Biochemist: The target is acylphosphatase from Chlorobaculum tepidum: MTEKRVHIIVSGLVQGVGFRMFVLREASARSLSGWTRNLPDGTVEVEAQGDSGRVDELIRQIRIGPSRSSVTSIKVKEIEVDTSCREFRILT

The starting antibody Fv, numbered sequentially along each of its heavy (HC) and light (LC) chains, is: VH: QVQLVQSGAEVKKPGASVKVSCKASGYTDYYDDTHWVRQAPGQGLEWMGRIDLESNIKKYAPRLQDRVTMTRDTSTSTVYMELSSLRSEDTAVYYCARGYYHSGMQYWGQGTTVTVSS VL: DVVMTQSPLSLPVTLGQPASISCKSSQSLVYPFGSNLLHWFQQRPGQSPRRLIYKAANRASGVPDRFSGSGSGTDFTLKISRVEAEDVGVYYCMQNLQAPYTFGQGTRLEIK

Predicted starting complex, target first:
Amino acid sequence: MTEKRVHIIVSGLVQGVGFRMFVLREASARSLSGWTRNLPDGTVEVEAQGDSGRVDELIRQIRIGPSRSSVTSIKVKEIEVDTSCREFRILT
Amino acid sequence: QVQLVQSGAEVKKPGASVKVSCKASGYTDYYDDTHWVRQAPGQGLEWMGRIDLESNIKKYAPRLQDRVTMTRDTSTSTVYMELSSLRSEDTAVYYCARGYYHSGMQYWGQGTTVTVSS
Amino acid sequence: DVVMTQSPLSLPVTLGQPASISCKSSQSLVYPFGSNLLHWFQQRPGQSPRRLIYKAANRASGVPDRFSGSGSGTDFTLKISRVEAEDVGVYYCMQNLQAPYTFGQGTRLEIK
Repeated sequence: MTEKRVHIIVSGLVQGVGFRMFVLREASARSLSGWTRNLPDGTVEVEAQGDSGRVDELIRQIRIGPSRSSVTSIKVKEIEVDTSCREFRILT
Repeated sequence: QVQLVQSGAEVKKPGASVKVSCKASGYTDYYDDTHWVRQAPGQGLEWMGRIDLESNIKKYAPRLQDRVTMTRDTSTSTVYMELSSLRSEDTAVYYCARGYYHSGMQYWGQGTTVTVSS
Repeated sequence: DVVMTQSPLSLPVTLGQPASISCKSSQSLVYPFGSNLLHWFQQRPGQSPRRLIYKAANRASGVPDRFSGSGSGTDFTLKISRVEAEDVGVYYCMQNLQAPYTFGQGTRLEIK
């Protein structure tokens, strides 16, 4: 089992459309830890950690987004794991 | 393995400028910021600034921001730091370093000695 | 600017004995979910710095398990459980919560 952590920036019509709740549900369903938040530039930022295959599944769901969203691009980077992170939460 | 290779040592007169290069080779995380950190002889480490190679967004230490310029060449995976109006207190080893900006500097270059003397 | 204060500045240690280095910040370094943006570096004589610990307690890849970090908020500690000859060098804490990013003064570890 290979664990990894990713940082994701999601661009498009992605704020005010339930995107962060969507990410929370999809990450929690896959037992991933991390967080998501809105950025001032209109993007959504995500860090997610867990099983490598489950992280990849989350990334695929983020590219789709919730029905009210329109994802125009995503930028995904692998980053170092954080052992202090146990849950997935929305940050304000 | 990731390596950061810096340009060679420089000797400069006060008032001149110096431009140090830092080239990444090997596989790297594209989110890594490139930082410049200097160390005067016998002294500790001083952060000078950072540049995001991909976005070209820059942040400079306020004490240096009037004299430092950081640029990049994405085609060669190289970043540059230029320090102008050199003074004797700018004599130091200059390091480039890369890492995810929340996790500190993971990779460090070998250092470039810059000597400012009359 | 966030001031980082290390103690001791000089640390003579007998081989095989533990060592402990304190780092205190002038402001809290807490980031969401209890992560602290405090990192530890080792600089061996004549070498570039090397990261040992990131986010207060995460050991970097390739760093021996005798190194550990702890602390939260403003108070942080680097511990070496059993000092070896290769551990000689200067140890720095660094924060990157706020620019300008700042280092402690360094702690010089020597074998006595």

Structural biologist: All structures and binding outcomes here are computed, not measured.

Biochemist: What happens with HC Y31→D and Q106→Y?

Structural biologist: Predicted affinity is lower. CDR-H1 trades a ring for an acid and CDR-H3 gains a ring, but neither this variant nor the start docks reliably, so contacts offer no explanation.

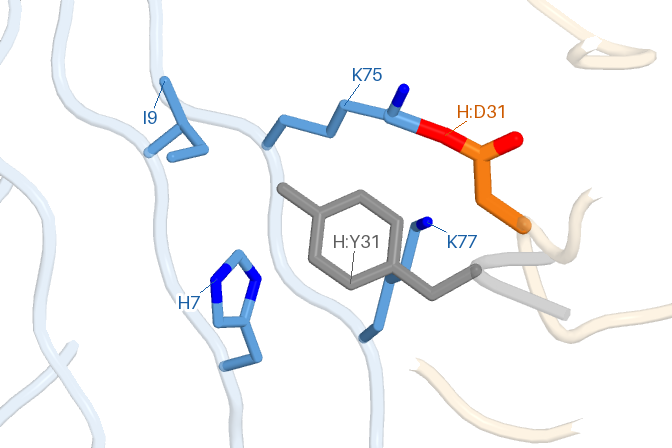
HC Y31→D near target H7, I9, K75 and K77, with the old side chain gray, the new one orange and target residues blue. Only one of the repeated predictions is pictured each time, with dashes for its possible hydrogen bonds; some don't hold up in repeat predictions, and the text doesn't count them.

Biochemist: And HC D29→R and H102→N with LC F33→T?

Structural biologist: This variant is less likely to bind, by the model. Reversing a charge and removing two rings leaves its placement uncertain.

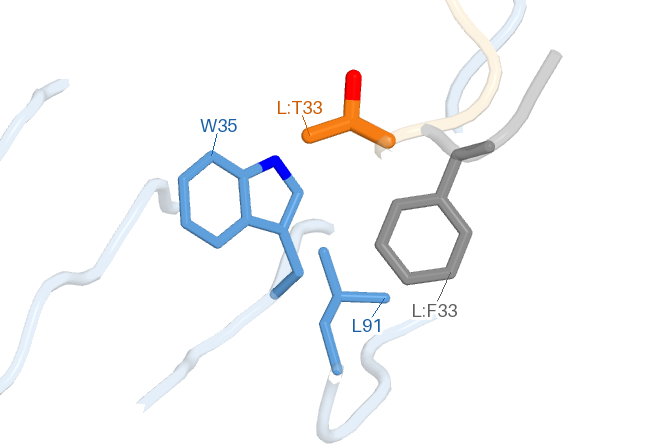
LC F33→T near target W35 and L91, with the old binder superimposed on the new pose.

Biochemist: What about HC E54→Y alone?

Structural biologist: Predicted affinity is lower. An aromatic in place of this CDR-H2 acid yields no dependable contacts.

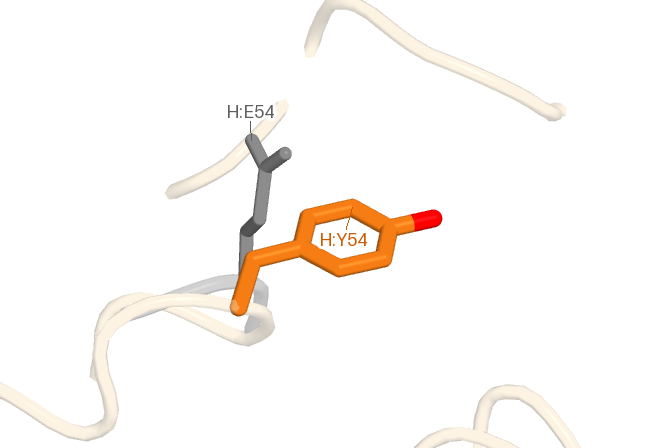
HC E54→Y, with the old binder overlaid on the new pose and no target residue close enough to draw.

Biochemist: How do HC Y30→W and Y31→R fare?

Structural biologist: By the model, binding is less likely. With a larger ring and a positive charge in CDR-H1, the docking remains unresolved.

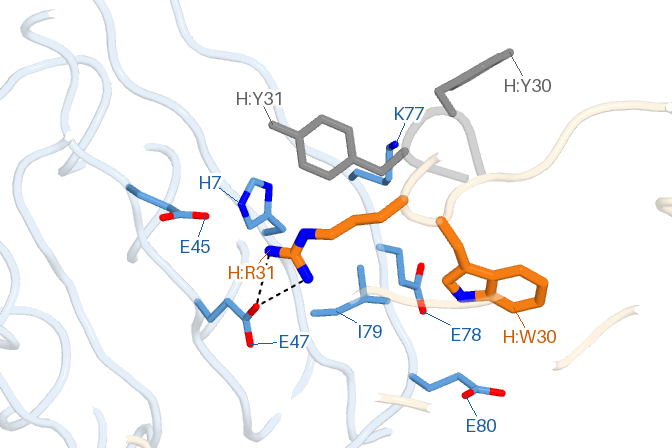
HC Y30→W and Y31→R near target H7, E45, E47 and K77.

Biochemist: And HC E54→Q with LC S35→E?

Structural biologist: Predicted affinity is lower. CDR-H2 loses an acid and CDR-L1 gains one, with no trustworthy pose to interpret. The start remains the baseline.

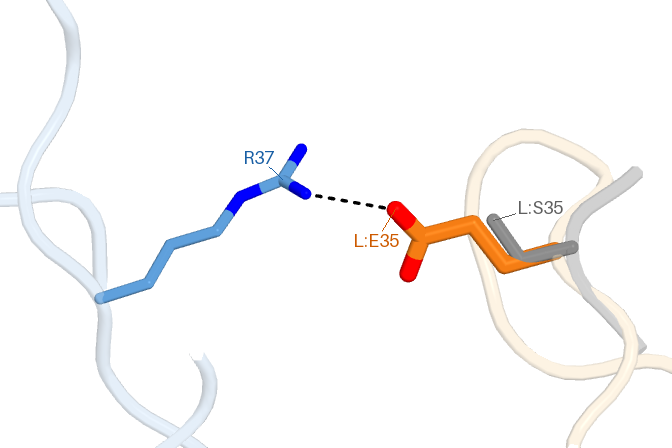
LC S35→E near target R37, with the old binder overlaid on the new pose.

Biochemist: What does HC Q106→R do?

Structural biologist: The modelled interface improves. A defined pose emerges, with this CDR-H3 arginine lying against target E80 in a salt bridge. Neutral glutamine cannot form that charge pair, which plausibly anchors the complex. This becomes the baseline.

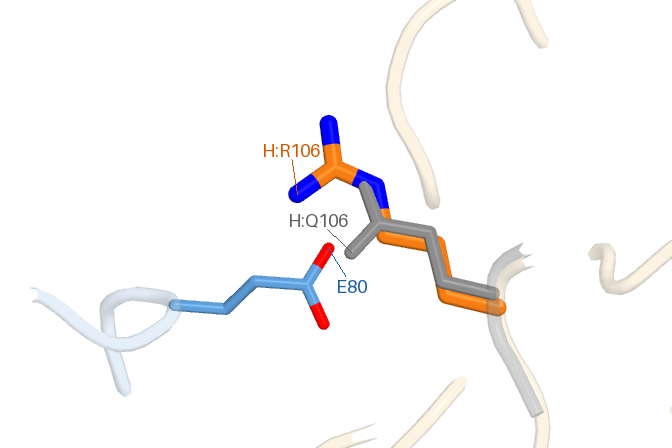
HC Q106→R near target E80.

Biochemist: Suppose we add HC E54→Y and LC F33→Y?

Structural biologist: Predicted affinity is lower, and the pose becomes uncertain. In the baseline, HC E54 forms a salt bridge with target K75, while LC F33 rests against target W35, R89 and L91. Losing the charge pair or having to accommodate a hydroxyl could be responsible.

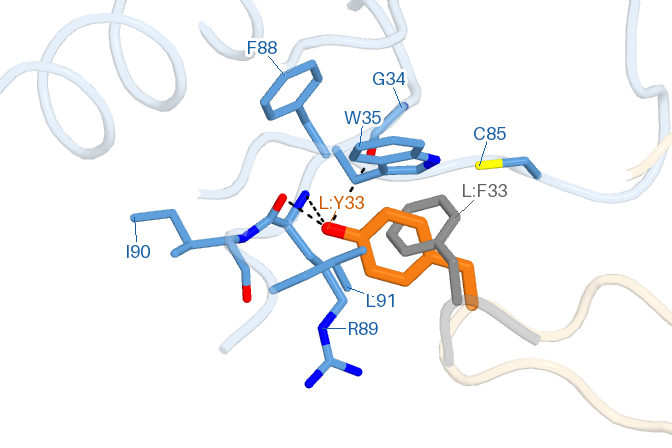
LC F33→Y near target W35, R89 and L91.

Biochemist: What about HC Y30→D with LC F33→S?

Structural biologist: Predicted affinity is far higher, and both enter the baseline. HC Y30 only grazes target K77, and the aspartate has no stable partner here. LC S33 keeps the contact with target W35 and gives up those with R89 and L91, while the neighboring LC P32 backbone gains a hydrogen bond to target R89. A smaller side chain may let CDR-L1 settle closer, though neither replacement is tested alone.

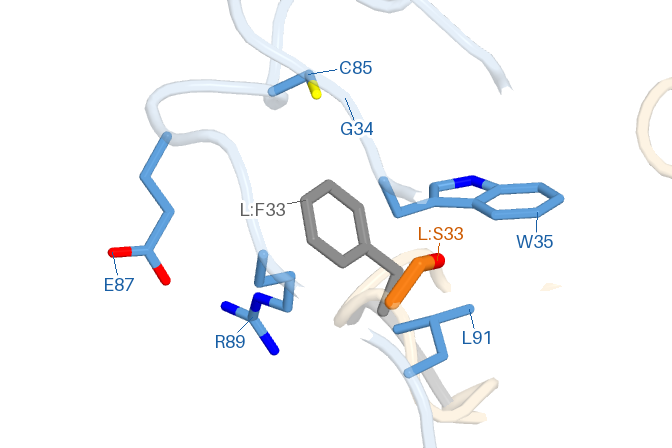
LC F33→S near target W35, R89 and L91.

Biochemist: And HC S103→K?

Structural biologist: The modelled interface deteriorates sharply. This CDR-H3 serine just brushes target E80, yet despite that nearby acid, lysine leaves no reliable pose. Perhaps a long cation fits poorly where HC R106 already engages the same glutamate.

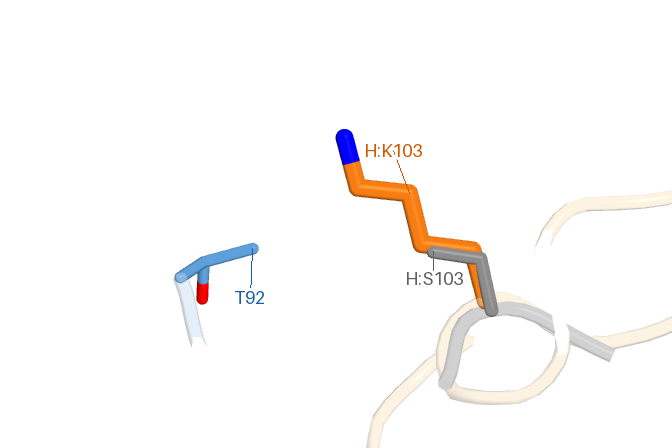
HC S103→K near target T92, with the old binder superimposed on the new pose.

Biochemist: What comes of HC Y31→W, Y100→F and S103→Q?

Structural biologist: Predicted affinity is about the same, so the baseline stays. HC W31 keeps tyrosine's contacts with target K75 and K77 and adds H7, I9 and V76. HC F100 loses the hydrogen bond to target E47, while HC Q103 makes one to the backbone of target E80. Elsewhere, HC H102 meets target W35, but LC P32 loses its bond to target R89 and LC K55 its packing against target D82. Gains and losses may cancel.

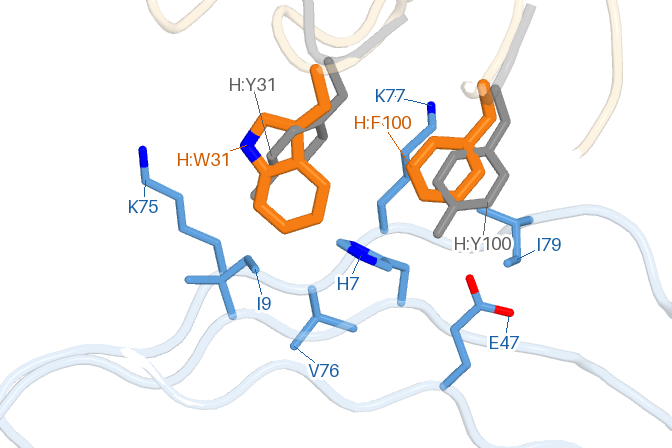
HC Y31→W and Y100→F near target H7, I9, E47, K77 and I79.

Biochemist: How about HC S103→R with LC S33→W?

Structural biologist: That variant is far less likely to bind, by the model. The serines touch target E80 and W35 respectively, the former only lightly, and with their replacements the binder cannot be placed convincingly. Another cation at HC 103, crowding at LC 33, or both could explain it.

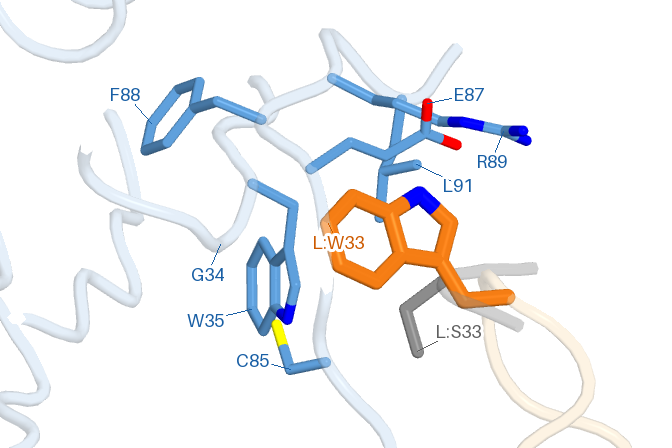
LC S33→W near target W35, R89 and L91.

Biochemist: What does HC Y100→F do by itself?

Structural biologist: Predicted affinity is essentially unchanged, and the baseline keeps tyrosine. The ring still lies against target H7 and I79 without the hydrogen bond to target E47. Other contacts shift: HC T28 and Y101 gain bonds to target K77 and H7 respectively, while LC P32 loses its bond to target R89. The hydroxyl appears dispensable.

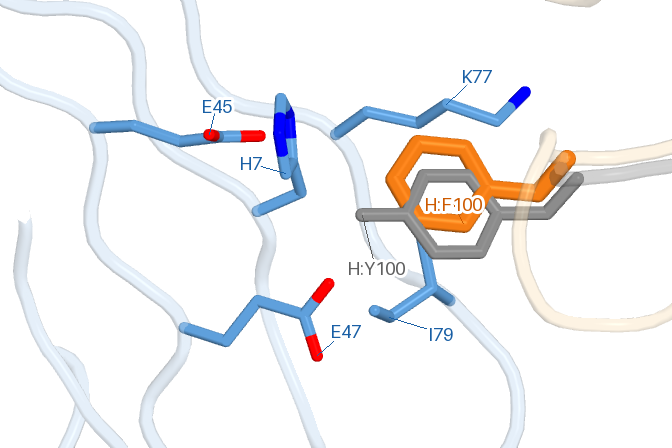
HC Y100→F near target H7, E47 and I79.

Biochemist: And HC Y101→I with LC S33→Y?

Structural biologist: Predicted affinity is far lower. Isoleucine cannot make HC Y101's hydrogen bond to target E45 and finds no lasting contact. LC Y33 lies against target R89 and L91 instead of W35, and the LC P32 bond to target R89 disappears. Either replacement could be costly, and neither is kept.

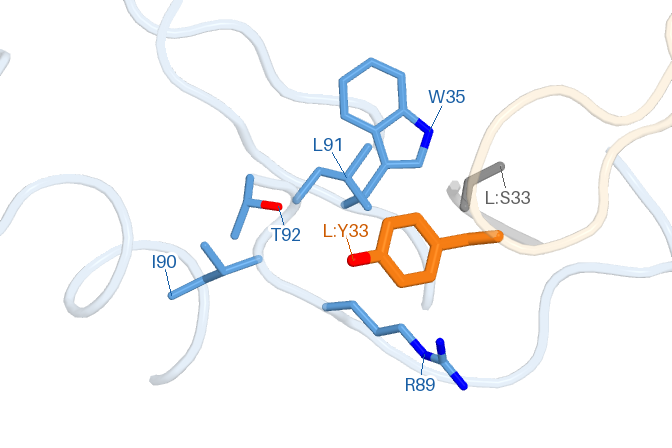
LC S33→Y near target W35, R89 and L91.

Biochemist: What about HC E54→D, N56→G and Y100→F?

Structural biologist: The modelled interface improves slightly, making this the baseline. The shorter HC D54 preserves the salt bridge to target K75, and HC 56 has no steady contact before or after. HC F100 sits against target H7, K77 and I79, without the bond to E47. Since that replacement alone is neutral, the CDR-H2 changes may help, but the contacts do not show how.

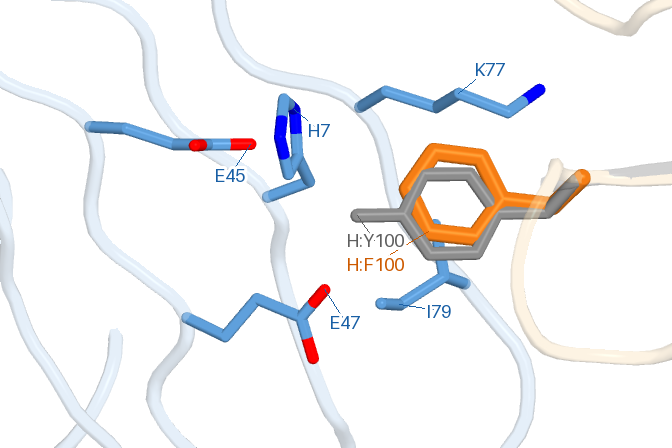
HC Y100→F near target H7, E47, K77 and I79.

Biochemist: How does HC D32→E fare with LC Y31→Q and P32→F?

Structural biologist: The modelled interface deteriorates. HC E32 retains the salt bridge to target K77, but LC Q31 loses tyrosine's hydrogen bond to target R37. LC F32 contacts target W35, R37 and L91, and the backbone bond to target R89 passes to LC S33. Although HC H102 gains a bond to target E47, those from HC Y101 to target E45 and LC N58 to target T83 vanish. The new contacts apparently fail to repay the losses.

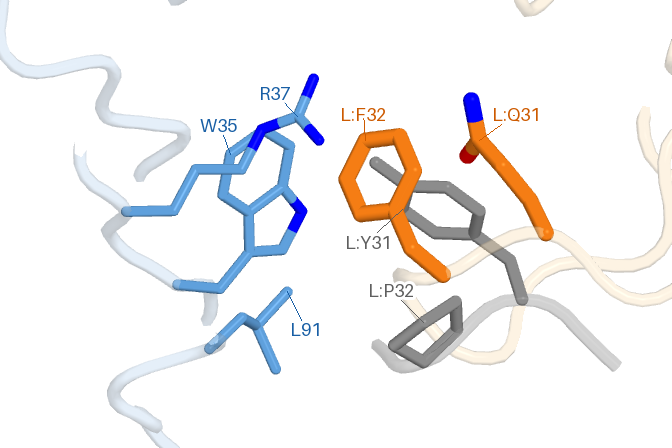
LC Y31→Q and P32→F near target W35, R37 and L91.

Biochemist: And HC Y31→W with D33→N?

Structural biologist: Predicted affinity is slightly higher, and both are kept. Tryptophan's broader ring adds target I9 to tyrosine's contacts with target H7, K75 and K77. HC 33 has no stable partner either way. The extra hydrophobic packing may help, but the earlier variant containing HC W31 is neutral, so removing the acid could matter too.

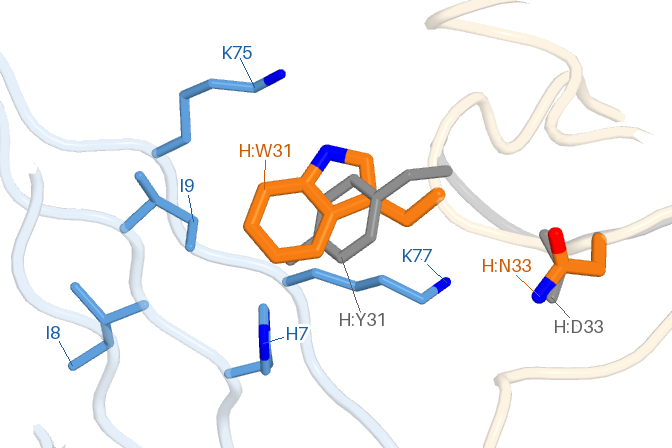
HC Y31→W and D33→N near target H7, I9, K75 and K77.

Biochemist: Which design is best overall?

Structural biologist: That one, carrying HC Y30→D, Y31→W, D33→N, E54→D, N56→G, Y100→F and Q106→R, plus LC F33→S: VH: QVQLVQSGAEVKKPGASVKVSCKASGYTDDWDNTHWVRQAPGQGLEWMGRIDLDSGIKKYAPRLQDRVTMTRDTSTSTVYMELSSLRSEDTAVYYCARGFYHSGMRYWGQGTTVTVSS VL: DVVMTQSPLSLPVTLGQPASISCKSSQSLVYPSGSNLLHWFQQRPGQSPRRLIYKAANRASGVPDRFSGSGSGTDFTLKISRVEAEDVGVYYCMQNLQAPYTFGQGTRLEIK

Its predicted affinity is far higher than the start's, with moderate confidence in the modelled interface.

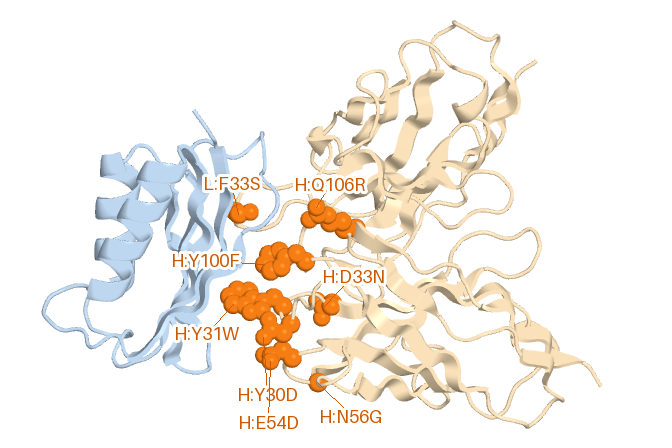
The final complex, with the target pale blue, the binder pale orange and side chains that differ from the start as orange spheres.

Biochemist: So what does this target want from a binder?

Structural biologist: The predictions most clearly favor arginine at HC 106, pairing with target E80. Around it, LC R51 also bridges to target E80, LC K55 pairs with target D82, and LC Y54, S35 and N58 hydrogen-bond to target V81, D82 and T83 respectively.

On the target's strands, they favor aromatics flanked by acids. HC W31 and F100 together cover target H7, I9 and I79, HC D29 and D32 pair with target K77, and in the final model HC D30 pairs with target K75. They also favor a small serine at LC 33 against target W35, with LC Y31 and the LC P32 backbone bonding to target R37 and R89.

They disfavor a long cation at HC 103. On weaker evidence, from combined replacements, they also argue against bulky rings at LC 33 and against giving up the tyrosines at HC 101 and LC 31.